# Reading a minibinder interface on toad neurophysin

A phenylalanine near the N terminus of mesotocin-neurophysin MT, from *Bufo japonicus*, offers its ring to our 94-residue minibinder. Helix 3 of the binder lies against it, while helix 2 extends across neighboring loops and short helices. Every structure and outcome here comes from computation, and none from experiment.

Target sequence: SVIDFMDVRKCIPCGPRNKGHCFGPNICCGEELGCYFGTTETLRCQEENFLPSPCESGRKPCGNNGGNCARSGICCNHESCTMDPACEQDSVFS

Starting binder: SREIDEAIAALRMALEALEEYERDPSSRSRYRWRMAEVQRSMKALLEELAREDLELFEILVPIAMNLVAAYQAGDVEGAKKYARQLLAELEAAQ

Co-folded model of the target and the binder:
Amino acid sequence: SVIDFMDVRKCIPCGPRNKGHCFGPNICCGEELGCYFGTTETLRCQEENFLPSPCESGRKPCGNNGGNCARSGICCNHESCTMDPACEQDSVFS
Amino acid sequence: SREIDEAIAALRMALEALEEYERDPSSRSRYRWRMAEVQRSMKALLEELAREDLELFEILVPIAMNLVAAYQAGDVEGAKKYARQLLAELEAAQ
């Protein structure tokens, strides 16, 4: 497709048993895990700062500051997560 | 449209992060994560424009390609130039 150059890969896995994905340098979320903020579970997310291509996790945009739904009811951008009813849909990670 | 508004917001935030990175190389993380938001929002916008406004689509695609290429090459001046060009075109289209 002519716009494939805009494709962004999924961020690296993180958290217990690699069941989460990085949403920011200090944010690791998974649908069943919840979110970790600035904990040992998020340390791998710092590695994304050194990879040449950008990444994002989640598929549904949300919020007013560049966020994606990280799990049911939660919207995260690279700095923070907030409660967001727009993220109450089934396939947040599909 | 909503997609135009989201792309404008992403581009503005990325330019702020890029200018911060120019002054302080330790802030590269914010610029990198903002670029992911730019690529996501621009892809969504370009998908919409391919269906609804081919003229604007054809104006934006080459600029967006240049932005991504400049970013991946570490060409900070180029990335700044192309992000500003995209923003100008989008603001004119509102």

Edits always refer to the binder. Each mutant is compared with the current lead, initially the starting design.

## 1. Glu37Asn/Glu47Tyr

On helix 2, Glu37 touches target Gly66 and hydrogen-bonds to His78, while Glu47 rests against target Ile3. The double mutant shows poorer predicted binding. Tyr47 keeps the Ile3 contact, but the shorter Asn37 only grazes the target. The lost hydrogen bond may matter, although neither edit is isolated.

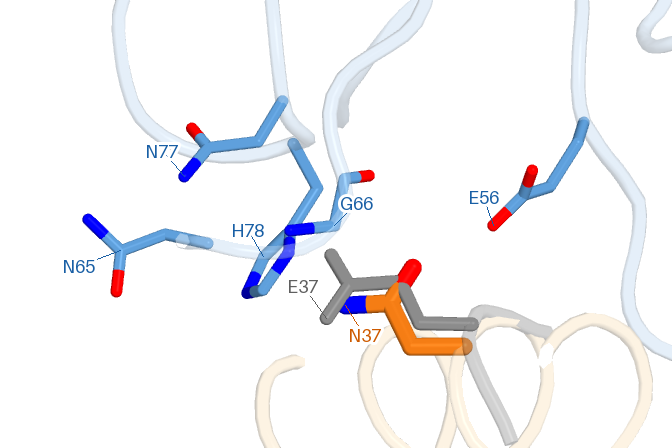
Glu37Asn near target Gly66 and His78, with the old side chain gray, the new one orange and target residues blue. In every panel, a dashed line is a polar contact in that particular model; the description keeps to bonds found in a majority of the models.

## 2. Arg32Asn

Arg32, on helix 2, hydrogen-bonds to the target backbone at Glu48, Leu51 and Ser53 and forms a salt bridge with Glu48. When Arg32Asn enters the current lead, predicted binding declines. Asn32 merely brushes target Asn49 and Pro54. It probably lacks the reach and charge to replace arginine.

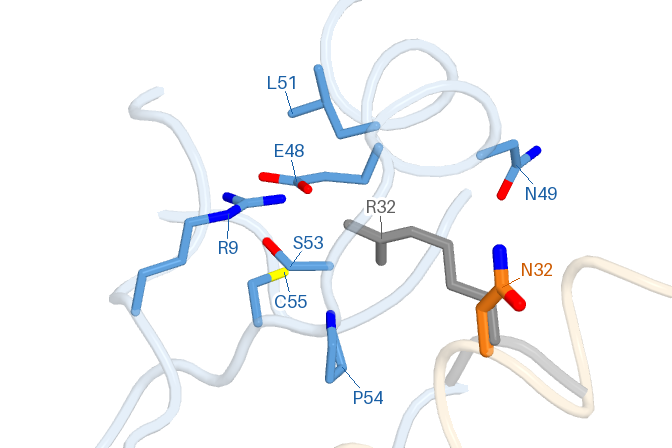
Arg32Asn beside target Glu48, Asn49, Leu51 and Ser53.

## 3. Arg32Asn/Trp33Gln

Next to the backbone-binding Arg32, Trp33 lies against a target patch including Phe23, Pro25 and His78. With both replaced, the design is expected to bind less readily. Asn32 hydrogen-bonds to target Asn49, and Gln33 to the backbone of target Asn65 and His78. These new bonds apparently cannot compensate for the contacts surrendered.

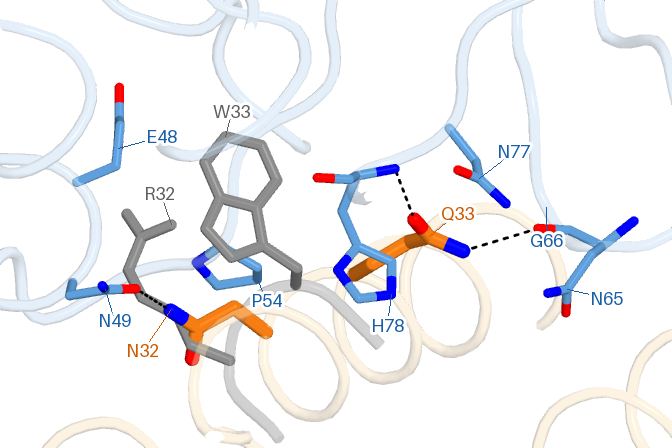
Arg32Asn/Trp33Gln with target Asn49, Asn65 and His78.

## 4. Tyr71Leu

Tyr71, on helix 3, sits against target Pro54. When Tyr71Leu is modeled, the complex is slightly stabilized, and this mutant becomes the current lead. Leu71 meets the same proline, suggesting that a compact nonpolar side chain suffices, with no need for a ring or hydroxyl.

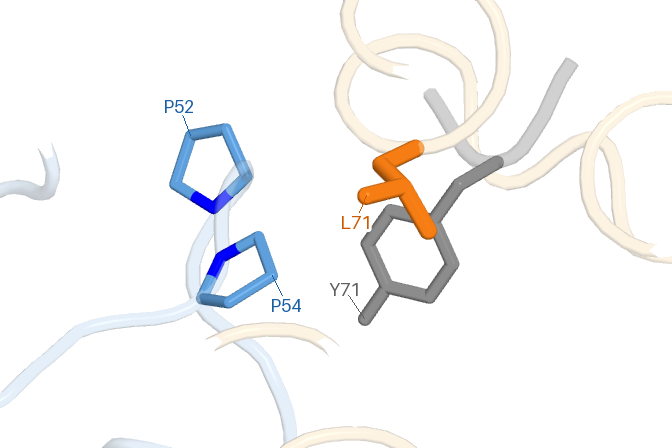
Tyr71Leu beside target Pro52 and Pro54.

## 5. Arg32Tyr/Trp33Gln

Arg32 still holds the target backbone at Glu48, Leu51 and Ser53, and Trp33 covers the patch around target Phe23. The prediction for this pair is strongly unfavorable. Tyr32 lies along target Pro52 to Pro54, while Gln33 bonds to target Gly66 and His78. Losing the arginine's network is a plausible cause, though either edit could contribute.

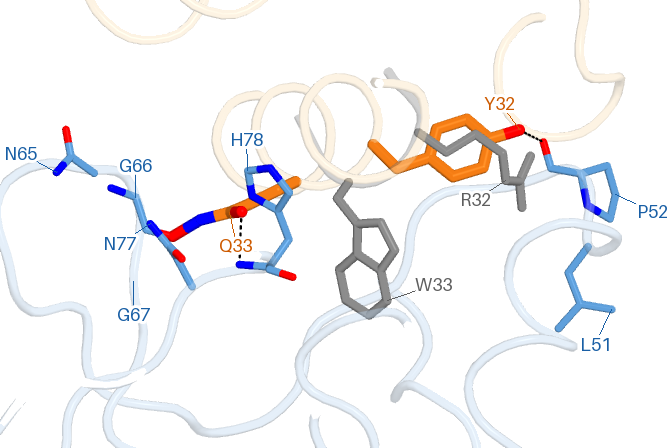
Arg32Tyr/Trp33Gln with target Pro52, Gly66 and His78.

## 6. Arg30Leu

Arg30, on helix 2, touches target His78 and forms a salt bridge with Glu79. The Arg30Leu mutant shows essentially unchanged predicted binding and is not kept. Leu30 preserves the His78 contact without the charge pair. That bridge may be worth little, as is common where water competes for charged groups.

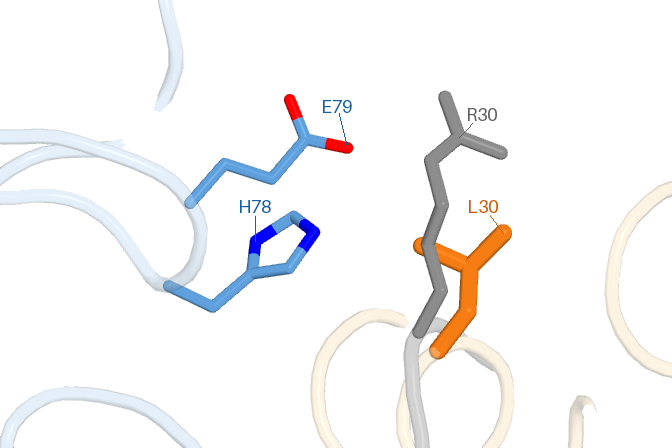
Arg30Leu beside target His78 and Glu79.

## 7. Arg30Leu/Ala64Ser

Arg30 contacts target His78 and Glu79, and Ala64, on helix 3, meets target Phe5 and Met6. When both edits are introduced, computed binding improves, and both are carried forward.

Leu30 stays on His78, Ser64 keeps alanine's partners, and binder Arg28 gains hydrogen bonds to the backbone of target Phe50 and Leu51. Since Arg30Leu alone is neutral, Ala64Ser probably makes the difference, at least in this pairing. Its own contacts do not explain why.

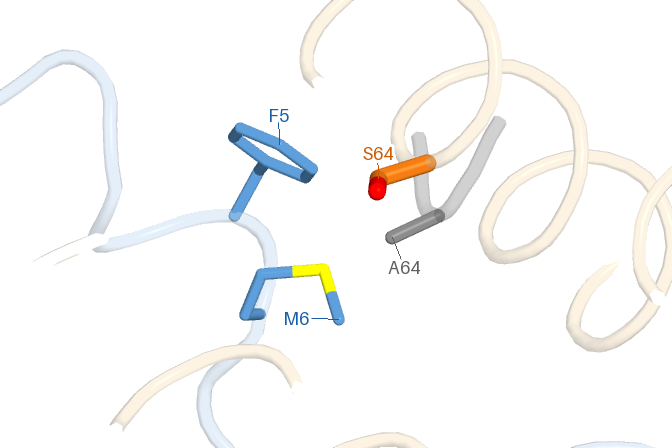
Ala64Ser beside target Phe5 and Met6.

## 8. Arg32Asn/Trp33Gln

In the current lead, Arg32 has its backbone bonds and its salt bridge to target Glu48, while Trp33 now rests on target Gly66, Asn77 and His78. After these edits, the design is predicted to bind far less readily. Asn32 bonds to the backbone of target Leu51 and Ser53 but misses Glu48, and Gln33 makes only glancing contact. Recovering part of the arginine's network seems insufficient here.

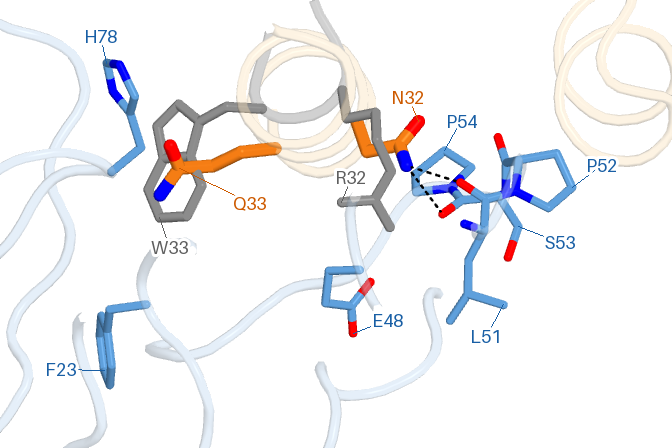
Arg32Asn/Trp33Gln with target Glu48, Leu51, Ser53 and His78.

## 9. Leu30Tyr/Trp33Ser

Leu30 and Trp33 both touch target His78, and the tryptophan also reaches Gly66 and Asn77. With this pair of edits, the modeled complex is slightly more stable, giving a new current lead. Tyr30 lies against His78, while Ser33 hardly reaches it. Neither edit can be credited alone, but the large indole appears dispensable in this setting.

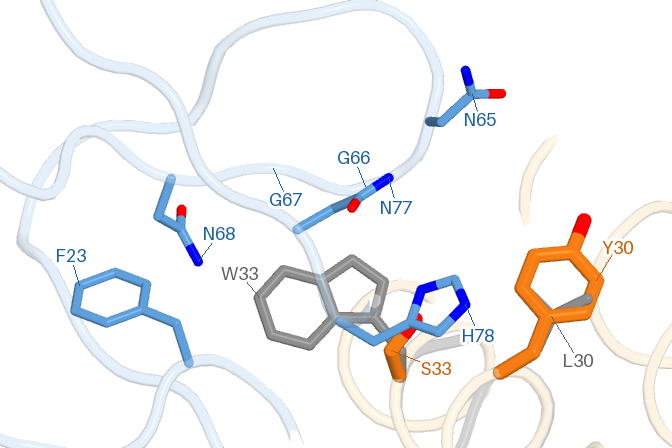
Leu30Tyr/Trp33Ser near target Gly66, Asn77 and His78.

## 10. Ser29Tyr

Ser29, on helix 2, sits against target Pro25 and His78. The Ser29Tyr mutant shows weaker computed binding. Tyr29 adds contacts with target Phe23, Gly24 and Glu48, but binder Arg28 loses its bonds to the backbone of target Phe50 and Leu51. The bulky ring may gain its packing at a neighbor's expense.

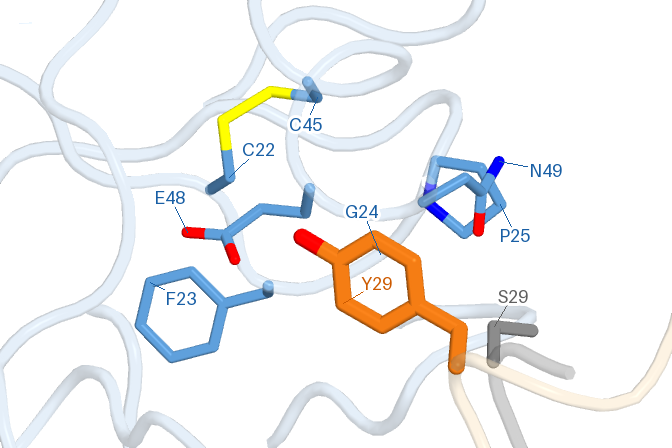
Ser29Tyr with target Phe23, Gly24, Pro25 and Glu48.

## 11. Arg32Tyr

Arg32 pairs with target Glu48 and bonds to the nearby backbone. When tyrosine takes its place, predicted binding falls sharply. Tyr32 hydrogen-bonds to the backbone of target Pro52 and lies along Pro52, Ser53 and Pro54. A neutral ring with one hydroxyl seems a poor substitute for a charged group that donates hydrogen bonds in several directions.

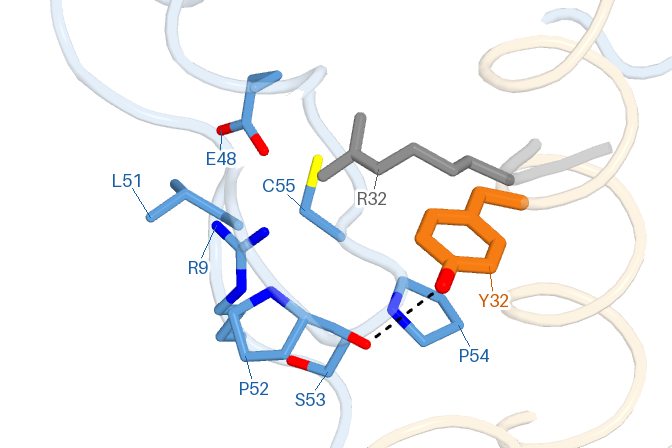
Arg32Tyr with target Glu48, Pro52, Ser53 and Pro54.

## 12. Arg32Gln/Met65Lys

Arg32 engages target Glu48, Leu51 and Ser53, and Met65, on helix 3, touches target Phe5. So edited, the design is expected to bind much less readily. Gln32 bonds to the backbone of target Leu51 and Pro52 but loses Glu48. Lys65 still meets Phe5, bringing a charge near a nonpolar ring. Either change could be costly.

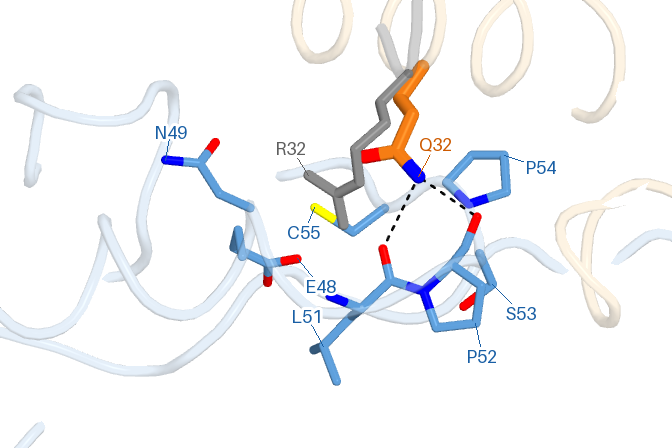
Arg32Gln with target Glu48, Leu51 and Pro52.

## 13. Lys43Thr/Leu46Arg

On helix 2, Lys43 touches target Ile3 and Met6 and forms a salt bridge with Asp7, while Leu46 also contacts Ile3. Modeling the two edits greatly destabilizes the complex. The binder cannot be placed reliably, so its new contacts are unknown. Removing a charge pair and putting arginine into a nonpolar contact are both plausible causes.

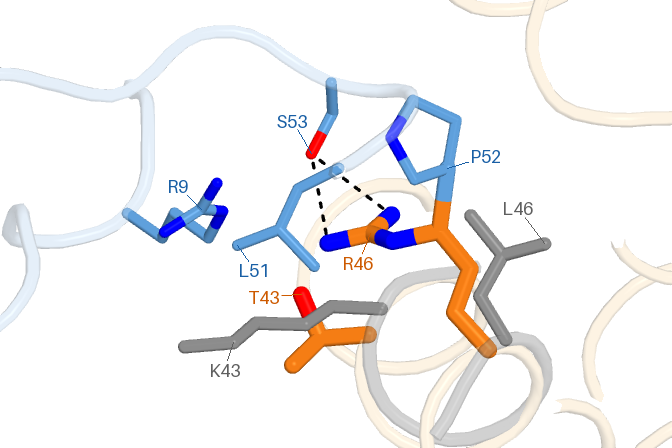
Lys43Thr/Leu46Arg, with the old binder overlaid on the new pose, near target Arg9, Leu51, Pro52 and Ser53.

## 14. Arg32Asn/Ser64Ala

Arg32 bonds to target Glu48 and the adjoining loop, and Ser64 rests on target Phe5 and Met6. The computed effect of this pair is very unfavorable. Asn32 is left against target Pro54, and Ala64 retains only Phe5. Earlier mutants suggest that both edits carry a cost, but their shares cannot be separated.

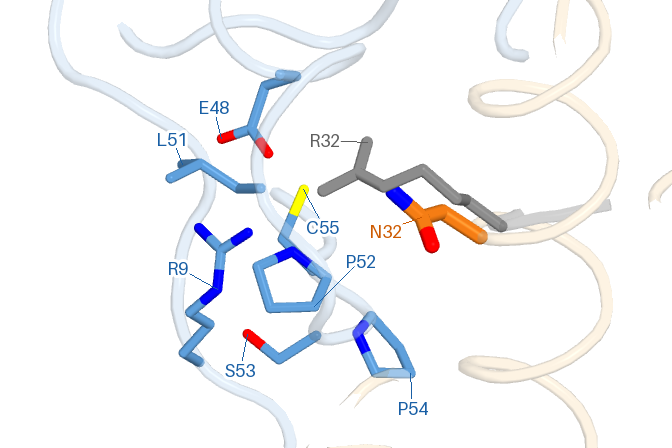
Arg32Asn with target Glu48, Leu51, Ser53 and Pro54.

## 15. Arg34Leu

Arg34, on helix 2, lies against target Asn65. The Arg34Leu mutant shows far poorer predicted binding. Leu34 finds no lasting partner, and binder Arg28 loses its hold on target Phe50. A long polar side chain may suit this asparagine-bearing loop better, though the contacts do not fully explain so large a drop.

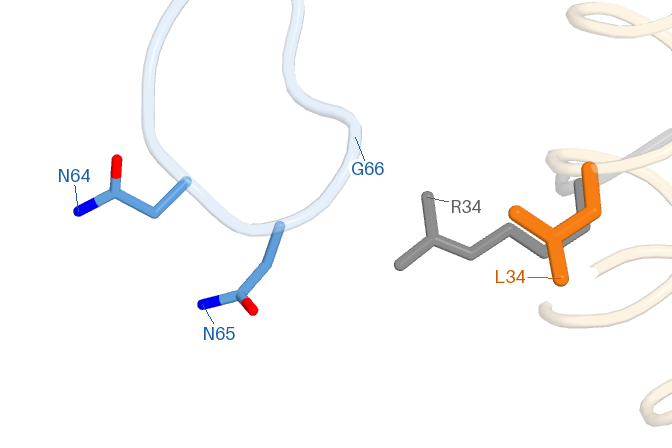
Arg34Leu near target Asn64, Asn65 and Gly66.

## 16. Arg28Phe

Arg28, on helix 2, hydrogen-bonds to the target backbone at Asn49, Phe50 and Leu51. When Arg28Phe enters the current lead, modeled binding declines. Phe28 only rests against Asn49. Its ring cannot donate those hydrogen bonds, which probably accounts for the loss.

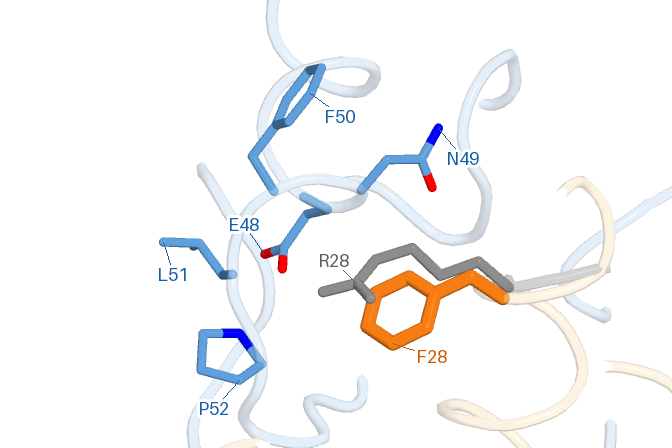
Arg28Phe beside target Asn49, Phe50 and Leu51.

## 17. Arg32Asn/Ser41Lys

Arg32 holds target Glu48, Leu51 and Ser53, whereas Ser41, also on helix 2, has no persistent target contact. With both edits, the design is predicted to bind far less readily. Asn32 touches only target Pro54, Lys41 finds no steady partner, and binder Arg28 loses its bonds to target Asn49 and Phe50. Arg32Asn is the likelier cause, although an indirect effect of the lysine remains possible.

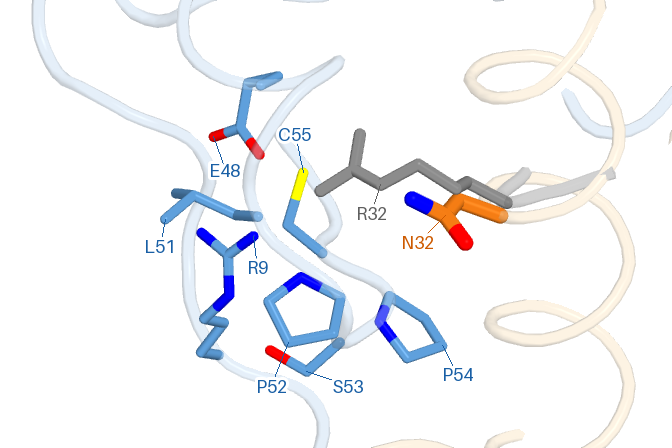
Arg32Asn near target Glu48, Pro52 and Pro54.

## The resulting design

Mutant 9 is the best overall. It differs from the start by Arg30Tyr/Trp33Ser/Ala64Ser/Tyr71Leu, its predicted binding is far better, and its interface is modeled with confidence.

Final binder: SREIDEAIAALRMALEALEEYERDPSSRSYYRSRMAEVQRSMKALLEELAREDLELFEILVPISMNLVAALQAGDVEGAKKYARQLLAELEAAQ

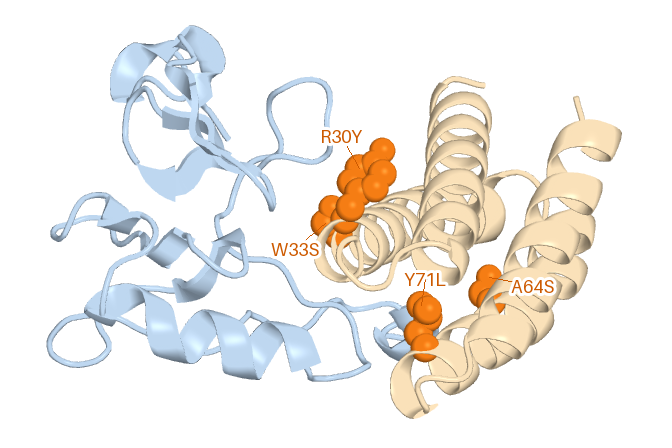
The whole final complex, with the target pale blue, the binder pale orange and side chains that differ from the start as orange spheres.

## What this target wants

The predictions favor long, positively charged hydrogen-bond donors facing the target stretch from Glu48 to Ser53. Binder Arg32 is the clearest case: despite the like charge of target Arg9 nearby, every mutant that replaces it fares worse. Binder Arg28 engages the backbone of the same stretch, and Arg34 is strongly preferred to leucine beside target Asn65.

The target's N-terminal segment takes mostly nonpolar packing. Binder Leu46 and Phe57 meet target Ile3, binder Val61 and Met65 meet target Phe5, and binder Met42 and Val68 meet target Met6. Binder Gln39 adds a hydrogen bond to the Met6 backbone, and Lys43 a salt bridge to target Asp7. Most of these roles rest on the modeled structure alone.

Elsewhere on the binder, the predictions favor serine at 64 and, slightly, leucine at 71 against target Pro54. Position 30 accepts leucine or tyrosine against target His78, and position 33 can be small, at least alongside Tyr30. They argue against a bulky ring at 29, against the paired edits tried at 37 and 47 or at 43 and 46, and most consistently against giving up the arginine at 32.